Interviewer: The target is an arrestin-like N-terminal domain-containing protein from a Marinimicrobia bacterium.

Target sequence: MKRLIVLILLMAGTPTAQPAPLFEIDVRLRVVNSDMLYVVVQVDNRSGRKVTELAGYITESKPKERIVSEQRIVHVHPYDPVLTDGQTTIRGYTYPFEVSMDHRFRYHISRVTFRNDNRVFAWSPSDGLIRVE

Starting minibinder sequence: MKETVKIFVETKEPNPDNPDEDLYVLYRFELTLDEDGEVTITRAKVLESTEPIDLLVDWEAGEEVDPEDSVDPEVLEIAFALARRQFGL

Predicted starting complex, target first:
């Protein structure tokens, strides 16, 4: 009984804890011709690992966090060169722009994979890596 | 606590030196929300180019400017509007 409980605790006590932040995310807004908005997402790999896939979503929200769109953005495809530790990747997406627009733009990582690891993770600053596959 | 956002505004005008070309002007603003809830421009840069300016342009490219002296009010209005949206104001 007690030995079985110890085994369960050992298995439960081995989360993949990574130093925060494993990634740095910078979202920038670029207005062009007064009618177009590029939402530019920079992701810096600070994980100490080689990233083989990195993807997430730009979310567009109205006040009170009401999401009105989500746009999938892939920074690193499986066929791309790996993103090594300390490297930066930048992607953007275009939206219509009006000065009266009340939308807020954010980005979150929904999928990351590492070289020599077949697990798939989501990531956030508060939760770190969460296995999703 | 102080929060900072980066806002870019790109304009396009005929090139005064060669009217058959466009002149692209990219304004880069860093805007800060201070502890009193005031939004101020804490850094402004301008970059001019006769070619379209790519998303991957060097962040340090361009010349530091005083936004009160060197930036059209319409451009400043856009920068403040976007910054306020990103701060949740």
């Amino acid at each position: 009984m007690k030995r079985l409980i110890v085994l369960i605790l050992l298995m439960a006590g081995t989360p993949t804890a990574q130093p925060a932040p494993l990634f740095e995310i910078d979202v920038r807004l670029r207005v062009v011709n007064s009618d177009m908005l590029y939402v530019v997402v920079q992701v810096d790999n600070r994980s100490g690992r080689k990233v083989t896939e990195l993807a997430g979503y730009i979310t567009e929200s109205k006040p009170k966090e009401r999401i009105v769109s989500e746009q999938r953005i892939v920074h690193v495809h499986p066929y791309d060169p790996v993103l090594t530790d300390g490297q930066t990747t930048i992607r953007g997406y275009t939206y219509p722009f009006e000065v009266s627009m009340d939308h807020r733009f954010r980005y979150h990582i929904s999928r990351v994979t590492f070289r020599n690891d077949n697990r798939v993770f989501a990531w956030s600053p508060s939760d770190g890596l969460i296995r999703v596959e | 606590m102080k929060e900072t956002v980066k806002i870019f505004v790109e304009t396009k005008e005929p090139n005064p030196d060669n009217p058959d070309e466009d002149l692209y002007v990219l304004y880069r603003f860093e805007l800060t929300l201070d502890e009193d809830g005031e939004v101020t421009i804490t850094r402004a840069k301008v970059l001019e180019s006769t070619e379209p300016i790519d998303l991957l342009v060097d962040w340090e490219a361009g010349e530091e400017v005083d936004p009160e002296d060197s930036v059209d009010p319409e451009v400043l209005e856009i920068a403040f509007a976007l910054a306020r949206r990103q701060f949740g104001l």

Designer: All structures and outcomes here are computed predictions, not laboratory measurements.

Interviewer: What does the first round, Phe8→Tyr + Leu82→Val in the binder, do?

Designer: Phe8, on the first strand, rests against target Arg28 and Arg30 and forms backbone hydrogen bonds with Leu29 and Val31. Leu82, on the first helix, touches target Phe97. Predicted affinity rises, making this the parent sequence. Both new side chains keep those contacts and add target Leu29. Closer packing may explain the gain, though neither replacement can be credited alone.

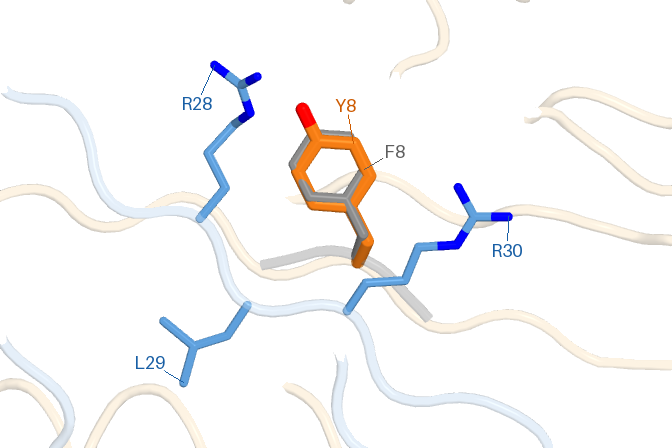
Phe8→Tyr beside target Arg28, Leu29 and Arg30, with the old side chain gray, the new one orange and target residues blue. Here and below, any dashes link polar atoms that lie close in one sampled model; the discussion ignores those that don't recur across predictions.

Interviewer: What about Leu26→Val + Ile78→Val?

Designer: Leu26, on the second strand, lies against target Arg30, while the helix's Ile78 meets target Val31 and Phe97. The modelled interface deteriorates. Val78 keeps both partners, but Val26 hardly reaches Arg30, which also loses its hydrogen bond to binder Asp54's backbone. The shorter side chains may pack less fully.

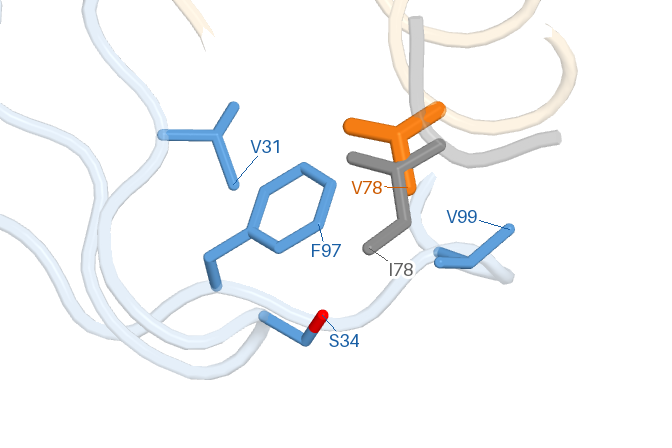
Ile78→Val with target Val31, Ser34, Phe97 and Val99.

Interviewer: And Leu56→Arg, in a loop?

Designer: Leu56 sits against target Val40 and Ile90. By the model, this variant is less likely to bind. Arg56 finds no lasting partner, and binder Lys6 loses a backbone bond to target Leu29. A long, positive side chain probably suits that hydrophobic patch poorly.

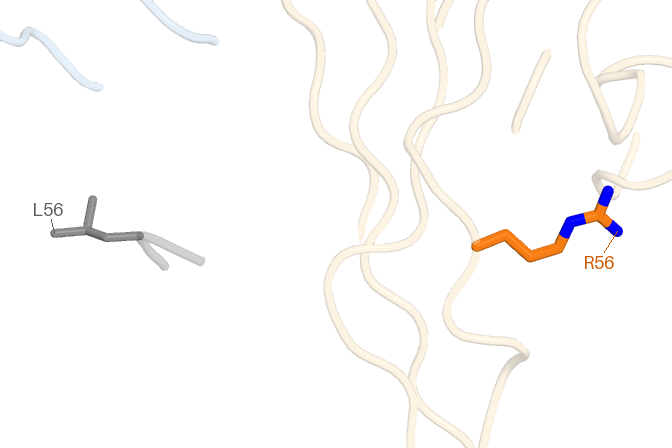
Leu56→Arg, with the old binder laid onto the new pose and no target residue close enough to draw.

Interviewer: How does Glu10→Tyr + Leu55→Tyr fare?

Designer: Glu10, on the first strand, forms a salt bridge with target Arg30, touches Val32 and bonds to the Val31 and Asn33 backbone. Loop residue Leu55 contacts target Tyr38 and Val40, and its backbone bonds to Arg30. Predicted affinity falls sharply. Tyr10 keeps the backbone bonds and both rings meet Arg30, but the salt bridge goes, as do position 55's hydrogen bond and Tyr38 contact. Ring packing apparently cannot make up for them.

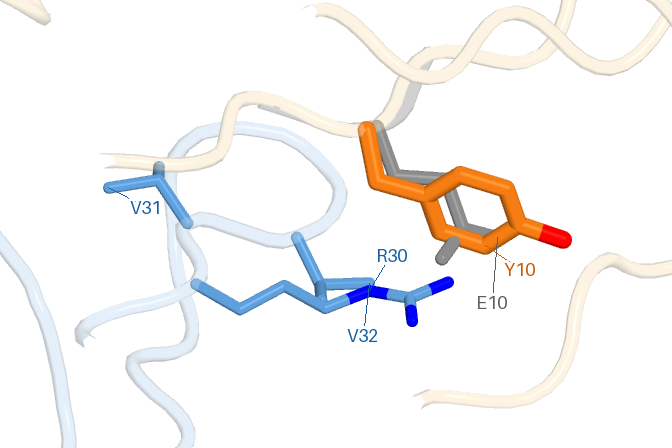
Glu10→Tyr with target Arg30, Val31 and Val32.

Interviewer: What happens with Tyr8→Asn + Gln86→Glu?

Designer: Tyr8 covers target Arg28, Leu29 and Arg30. Gln86, on the helix, touches target Leu29 and Arg104 and hydrogen-bonds with Arg104 and the Phe105 backbone. The modelled interface deteriorates. Asn8 keeps the backbone pairing but packs against Arg30 alone. Glu86 gives up Arg104 for a salt bridge with target Arg106. The lost contacts seem to outweigh the new charge pair.

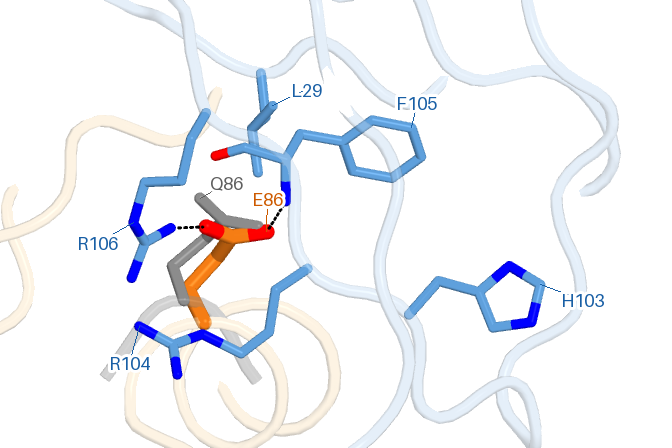
Gln86→Glu with target Leu29, Arg104, Phe105 and Arg106.

Interviewer: And Ile53→Trp?

Designer: This loop residue hydrogen-bonds to target Arg30 through its backbone. Predicted affinity holds about level, and the parent sequence stays. Trp53 only grazes Arg30, and binder Leu26 loses its contact there. The contacts don't explain why this costs so little.

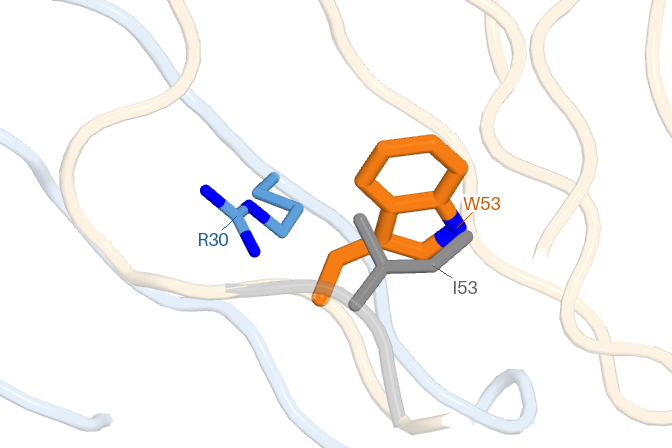
Ile53→Trp near target Arg30.

Interviewer: What does Leu26→Phe do?

Designer: Leu26 leans on target Arg30. The variant is about as likely to bind, by the model, and is not kept. Phe26 scarcely meets Arg30, and binder Lys6 loses its backbone bond to target Leu29. Binder Leu56 and Asp58 gain contacts with target Arg28, perhaps compensating.

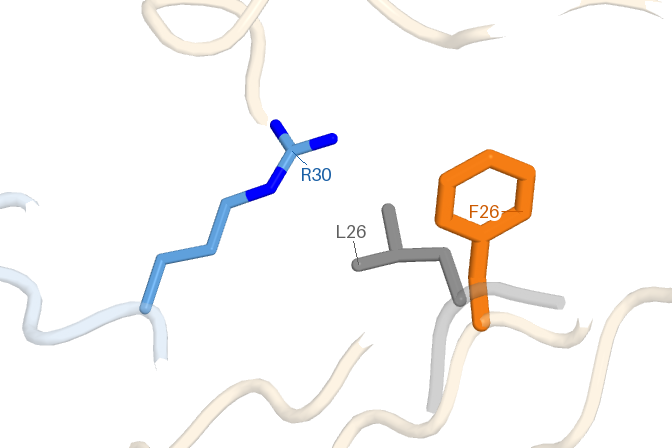
Leu26→Phe near target Arg30.

Interviewer: How about Ala81→Leu + Val82→Ala, both on the helix?

Designer: Ala81 brushes target Val99, and Val82 nestles against target Leu29 and Phe97. The modelled interface deteriorates badly. The binder shifts, neither new residue holds a steady contact, and its Ile78 leaves Phe97. Moving bulk from one position to its neighbour may unseat the helix.

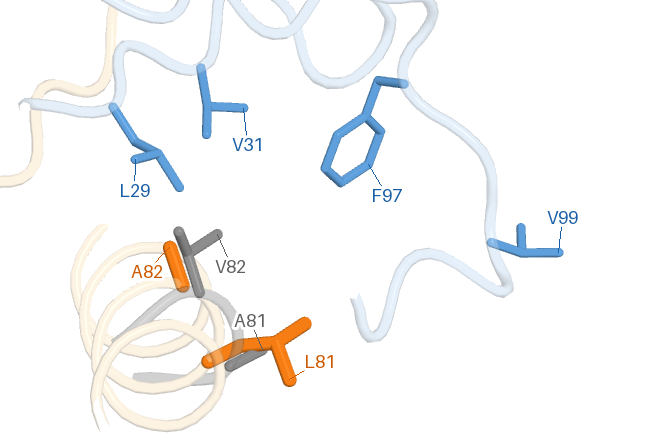
Ala81→Leu + Val82→Ala with target Leu29, Val31, Phe97 and Val99.

Interviewer: What comes of Glu10→Arg + Leu26→Val?

Designer: Both original residues engage target Arg30, Glu10 by charge and Leu26 by packing. The model makes this variant far less likely to bind. It cannot place the binder reliably, so new contacts are unknown. Repulsion between Arg10 and Arg30 is plausible, though Val26 may contribute.

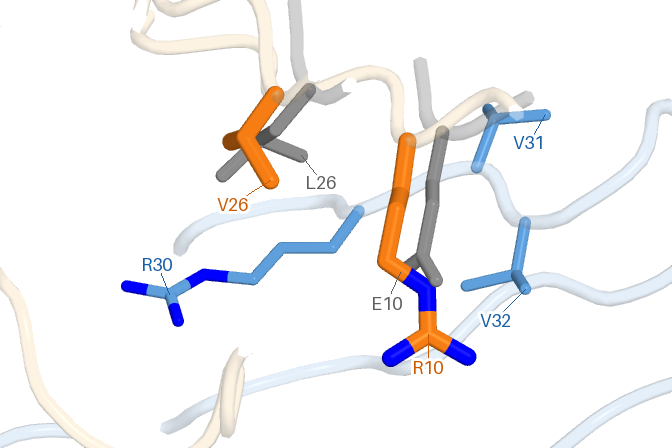
Glu10→Arg + Leu26→Val with target Arg30, Val31 and Val32.

Interviewer: And Arg85→Val + Gln86→Ile?

Designer: Arg85, on the helix, hydrogen-bonds to the backbone of target Val99 and Met101 and lies against Met101 and Asp102. Gln86 engages target Leu29, Arg104 and Phe105. Predicted affinity falls steeply, and no trustworthy arrangement emerges. Neither new side chain can hydrogen-bond, and both branch close to the backbone, which helices tend to disfavor. Either property could matter.

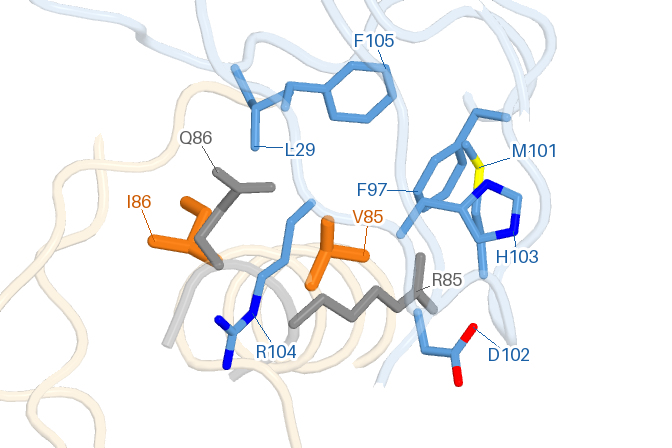
Arg85→Val + Gln86→Ile with target Leu29, Met101, Asp102, Arg104 and Phe105.

Interviewer: What about Arg85→Gly alone?

Designer: That removes the side chain bonding to target Val99 and Met101. The modelled interface improves, and this becomes the parent sequence. Gly85 only skims target Asp102, His103 and Arg104, but binder Glu77 and Ala81 now pack against target Val99, and Ile78 reaches target Ser34. Removing bulk may let the helix settle closer, outweighing polar contacts lost here and at binder Lys6 and Ile53.

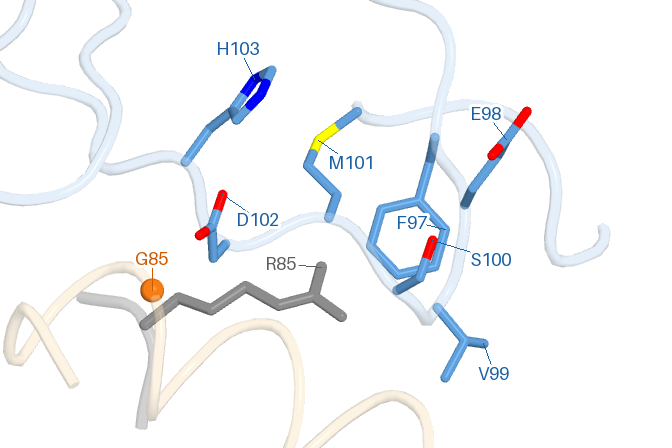
Arg85→Gly beside the target stretch from Phe97 to His103.

Interviewer: How does Ile7→Leu + Ala81→Glu turn out?

Designer: Ile7, on the first strand, lightly touches target Leu29, and Ala81 sits on target Val99. Predicted affinity falls. Leu7 packs against Leu29, but binder Tyr8 loses that contact. Glu81 meets target Met101 instead of Val99, and binder Glu77 and Ile78 lose their recent gains. A larger residue at 81 may push the helix back out.

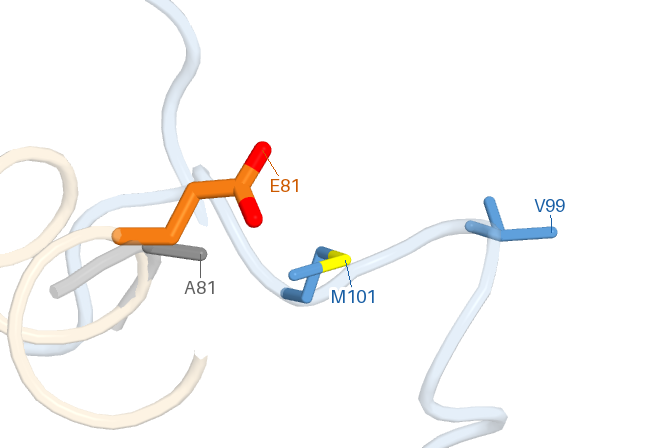
Ala81→Glu with target Val99 and Met101.

Interviewer: And Tyr8→Asn + Leu26→Glu?

Designer: Tyr8 spans target Arg28 to Arg30, and Leu26 touches Arg30. This design is less likely to bind, by the model. Glu26 gains a salt bridge with Arg30, but Asn8 again loses the packing against Arg28 and Leu29. Both Asn8 variants decline, which suggests that the ring matters.

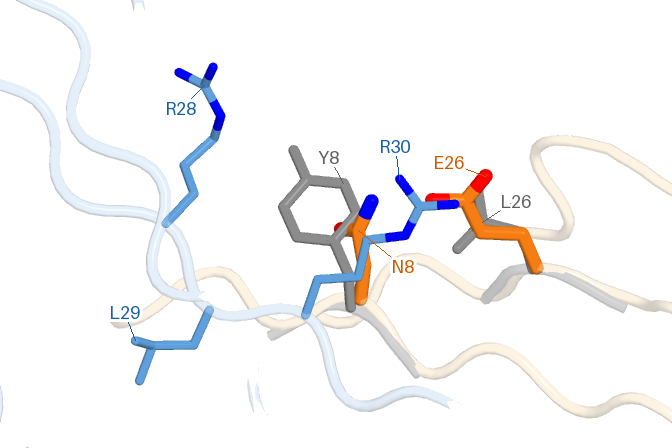
Tyr8→Asn + Leu26→Glu with target Arg28, Leu29 and Arg30.

Interviewer: What does Leu56→Asp do?

Designer: In the current parent sequence, Leu56 has no steady partner on the target. Predicted affinity is essentially unchanged, so the replacement is dropped. Asp56 just brushes target Ile90, while the backbones of binder Ile53 and Asp54 bond to target Arg30. Unlike in the arginine round, there was probably little packing to lose.

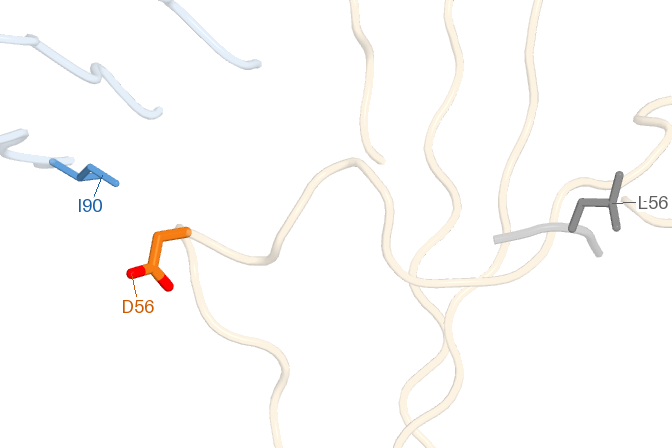
Leu56→Asp near target Ile90, with the old binder laid onto the new pose.

Interviewer: What about Tyr8→Glu + Ala61→Glu?

Designer: Tyr8 lies across target Arg28, Leu29 and Arg30, whereas loop residue Ala61 has no stable target contact. The modelled interface deteriorates. Glu61 finds no partner either. Glu8 forms a salt bridge with Arg30, but binder Glu10 loses its own, so the ring's broad packing seems to be traded for no net charge pair.

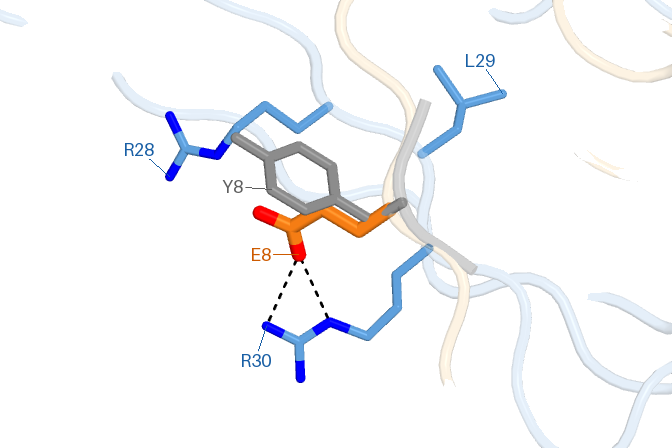
Tyr8→Glu with target Arg28, Leu29 and Arg30.

Interviewer: And Lys12→Ser + Ile78→Arg?

Designer: Lys12, on the first strand, grazes target Asn33. Ile78 contacts target Val31, Ser34 and Phe97. By the model, the variant is more likely to bind, and it becomes the parent sequence. Ser12 still only grazes Asn33. Arg78 keeps all three contacts and adds a hydrogen bond to Asn33's backbone, while binder Ile53 and Asp54 bond to target Arg30. Arginine's greasy stem and polar tip may suit this mixed surface, though Ser12 could contribute.

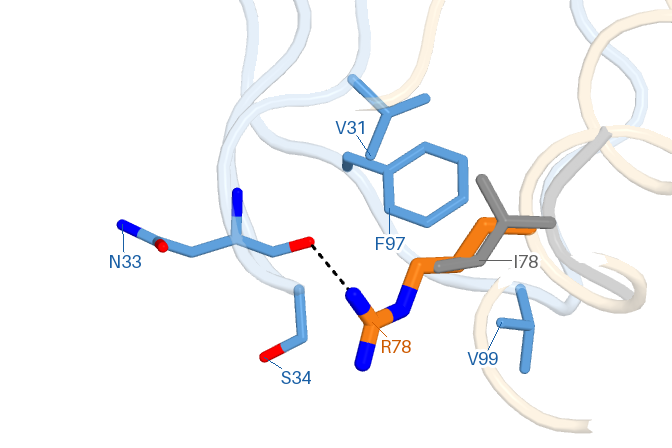
Ile78→Arg with target Val31, Asn33, Ser34, Phe97 and Val99.

Interviewer: What happens with Leu26→Ile + Val82→Ala?

Designer: Leu26 rests on target Arg30, and Val82 on target Leu29 and Phe97. The modelled interface is about as good as before, and the parent sequence stands. Ile26 still meets Arg30, while Ala82 makes only faint contacts. This hints that Leu81 drove the earlier decline involving Ala82, although the parent sequence has since changed.

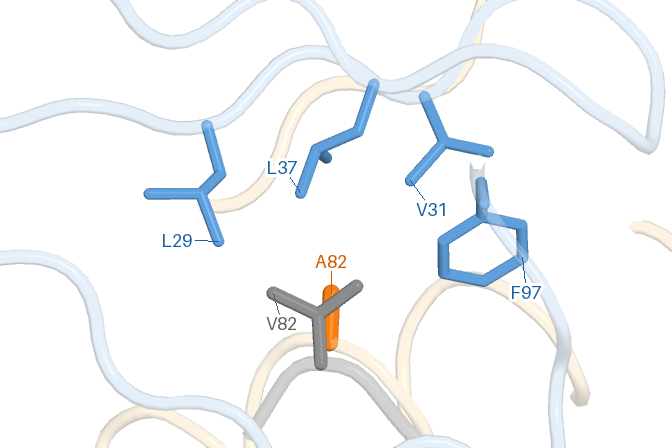
Val82→Ala with target Leu29, Val31, Leu37 and Phe97.

Interviewer: Which design is best overall?

Designer: The one carrying Phe8→Tyr + Lys12→Ser + Ile78→Arg + Leu82→Val + Arg85→Gly. It is far more likely to bind than the starting design, by the model, and its interface is predicted confidently.

Final sequence: MKETVKIYVETSEPNPDNPDEDLYVLYRFELTLDEDGEVTITRAKVLESTEPIDLLVDWEAGEEVDPEDSVDPEVLERAFAVARGQFGL

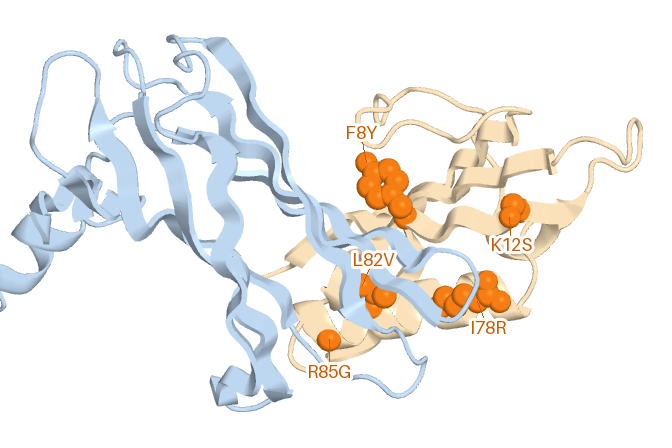
The final complex, with the target pale blue, the binder pale orange and side chains that differ from the start as orange spheres.

Interviewer: So what does this target want from a binder?

Designer: The predictions favor a strand paired with the backbone of target Leu29, Val31 and Asn33. That strand carries an aromatic residue at 8, lying over target Arg28 and Arg30, and glutamate at 10 to pair with Arg30. Binder Leu26 and the loop from 53 to 55 also surround that arginine.

They also favor a helix seated closely on target Leu29, Val31, Phe97 and Val99, with arginine at 78, alanine at 81, a small hydrophobic residue at 82 and glycine at 85. Gln86 adds hydrogen bonds to target Arg104 and Phe105.

They argue against bulk at 81, arginine at 56, losing Glu10 or Gln86, and trading the ring at 8 for a smaller polar side chain, though most of this evidence comes from paired replacements.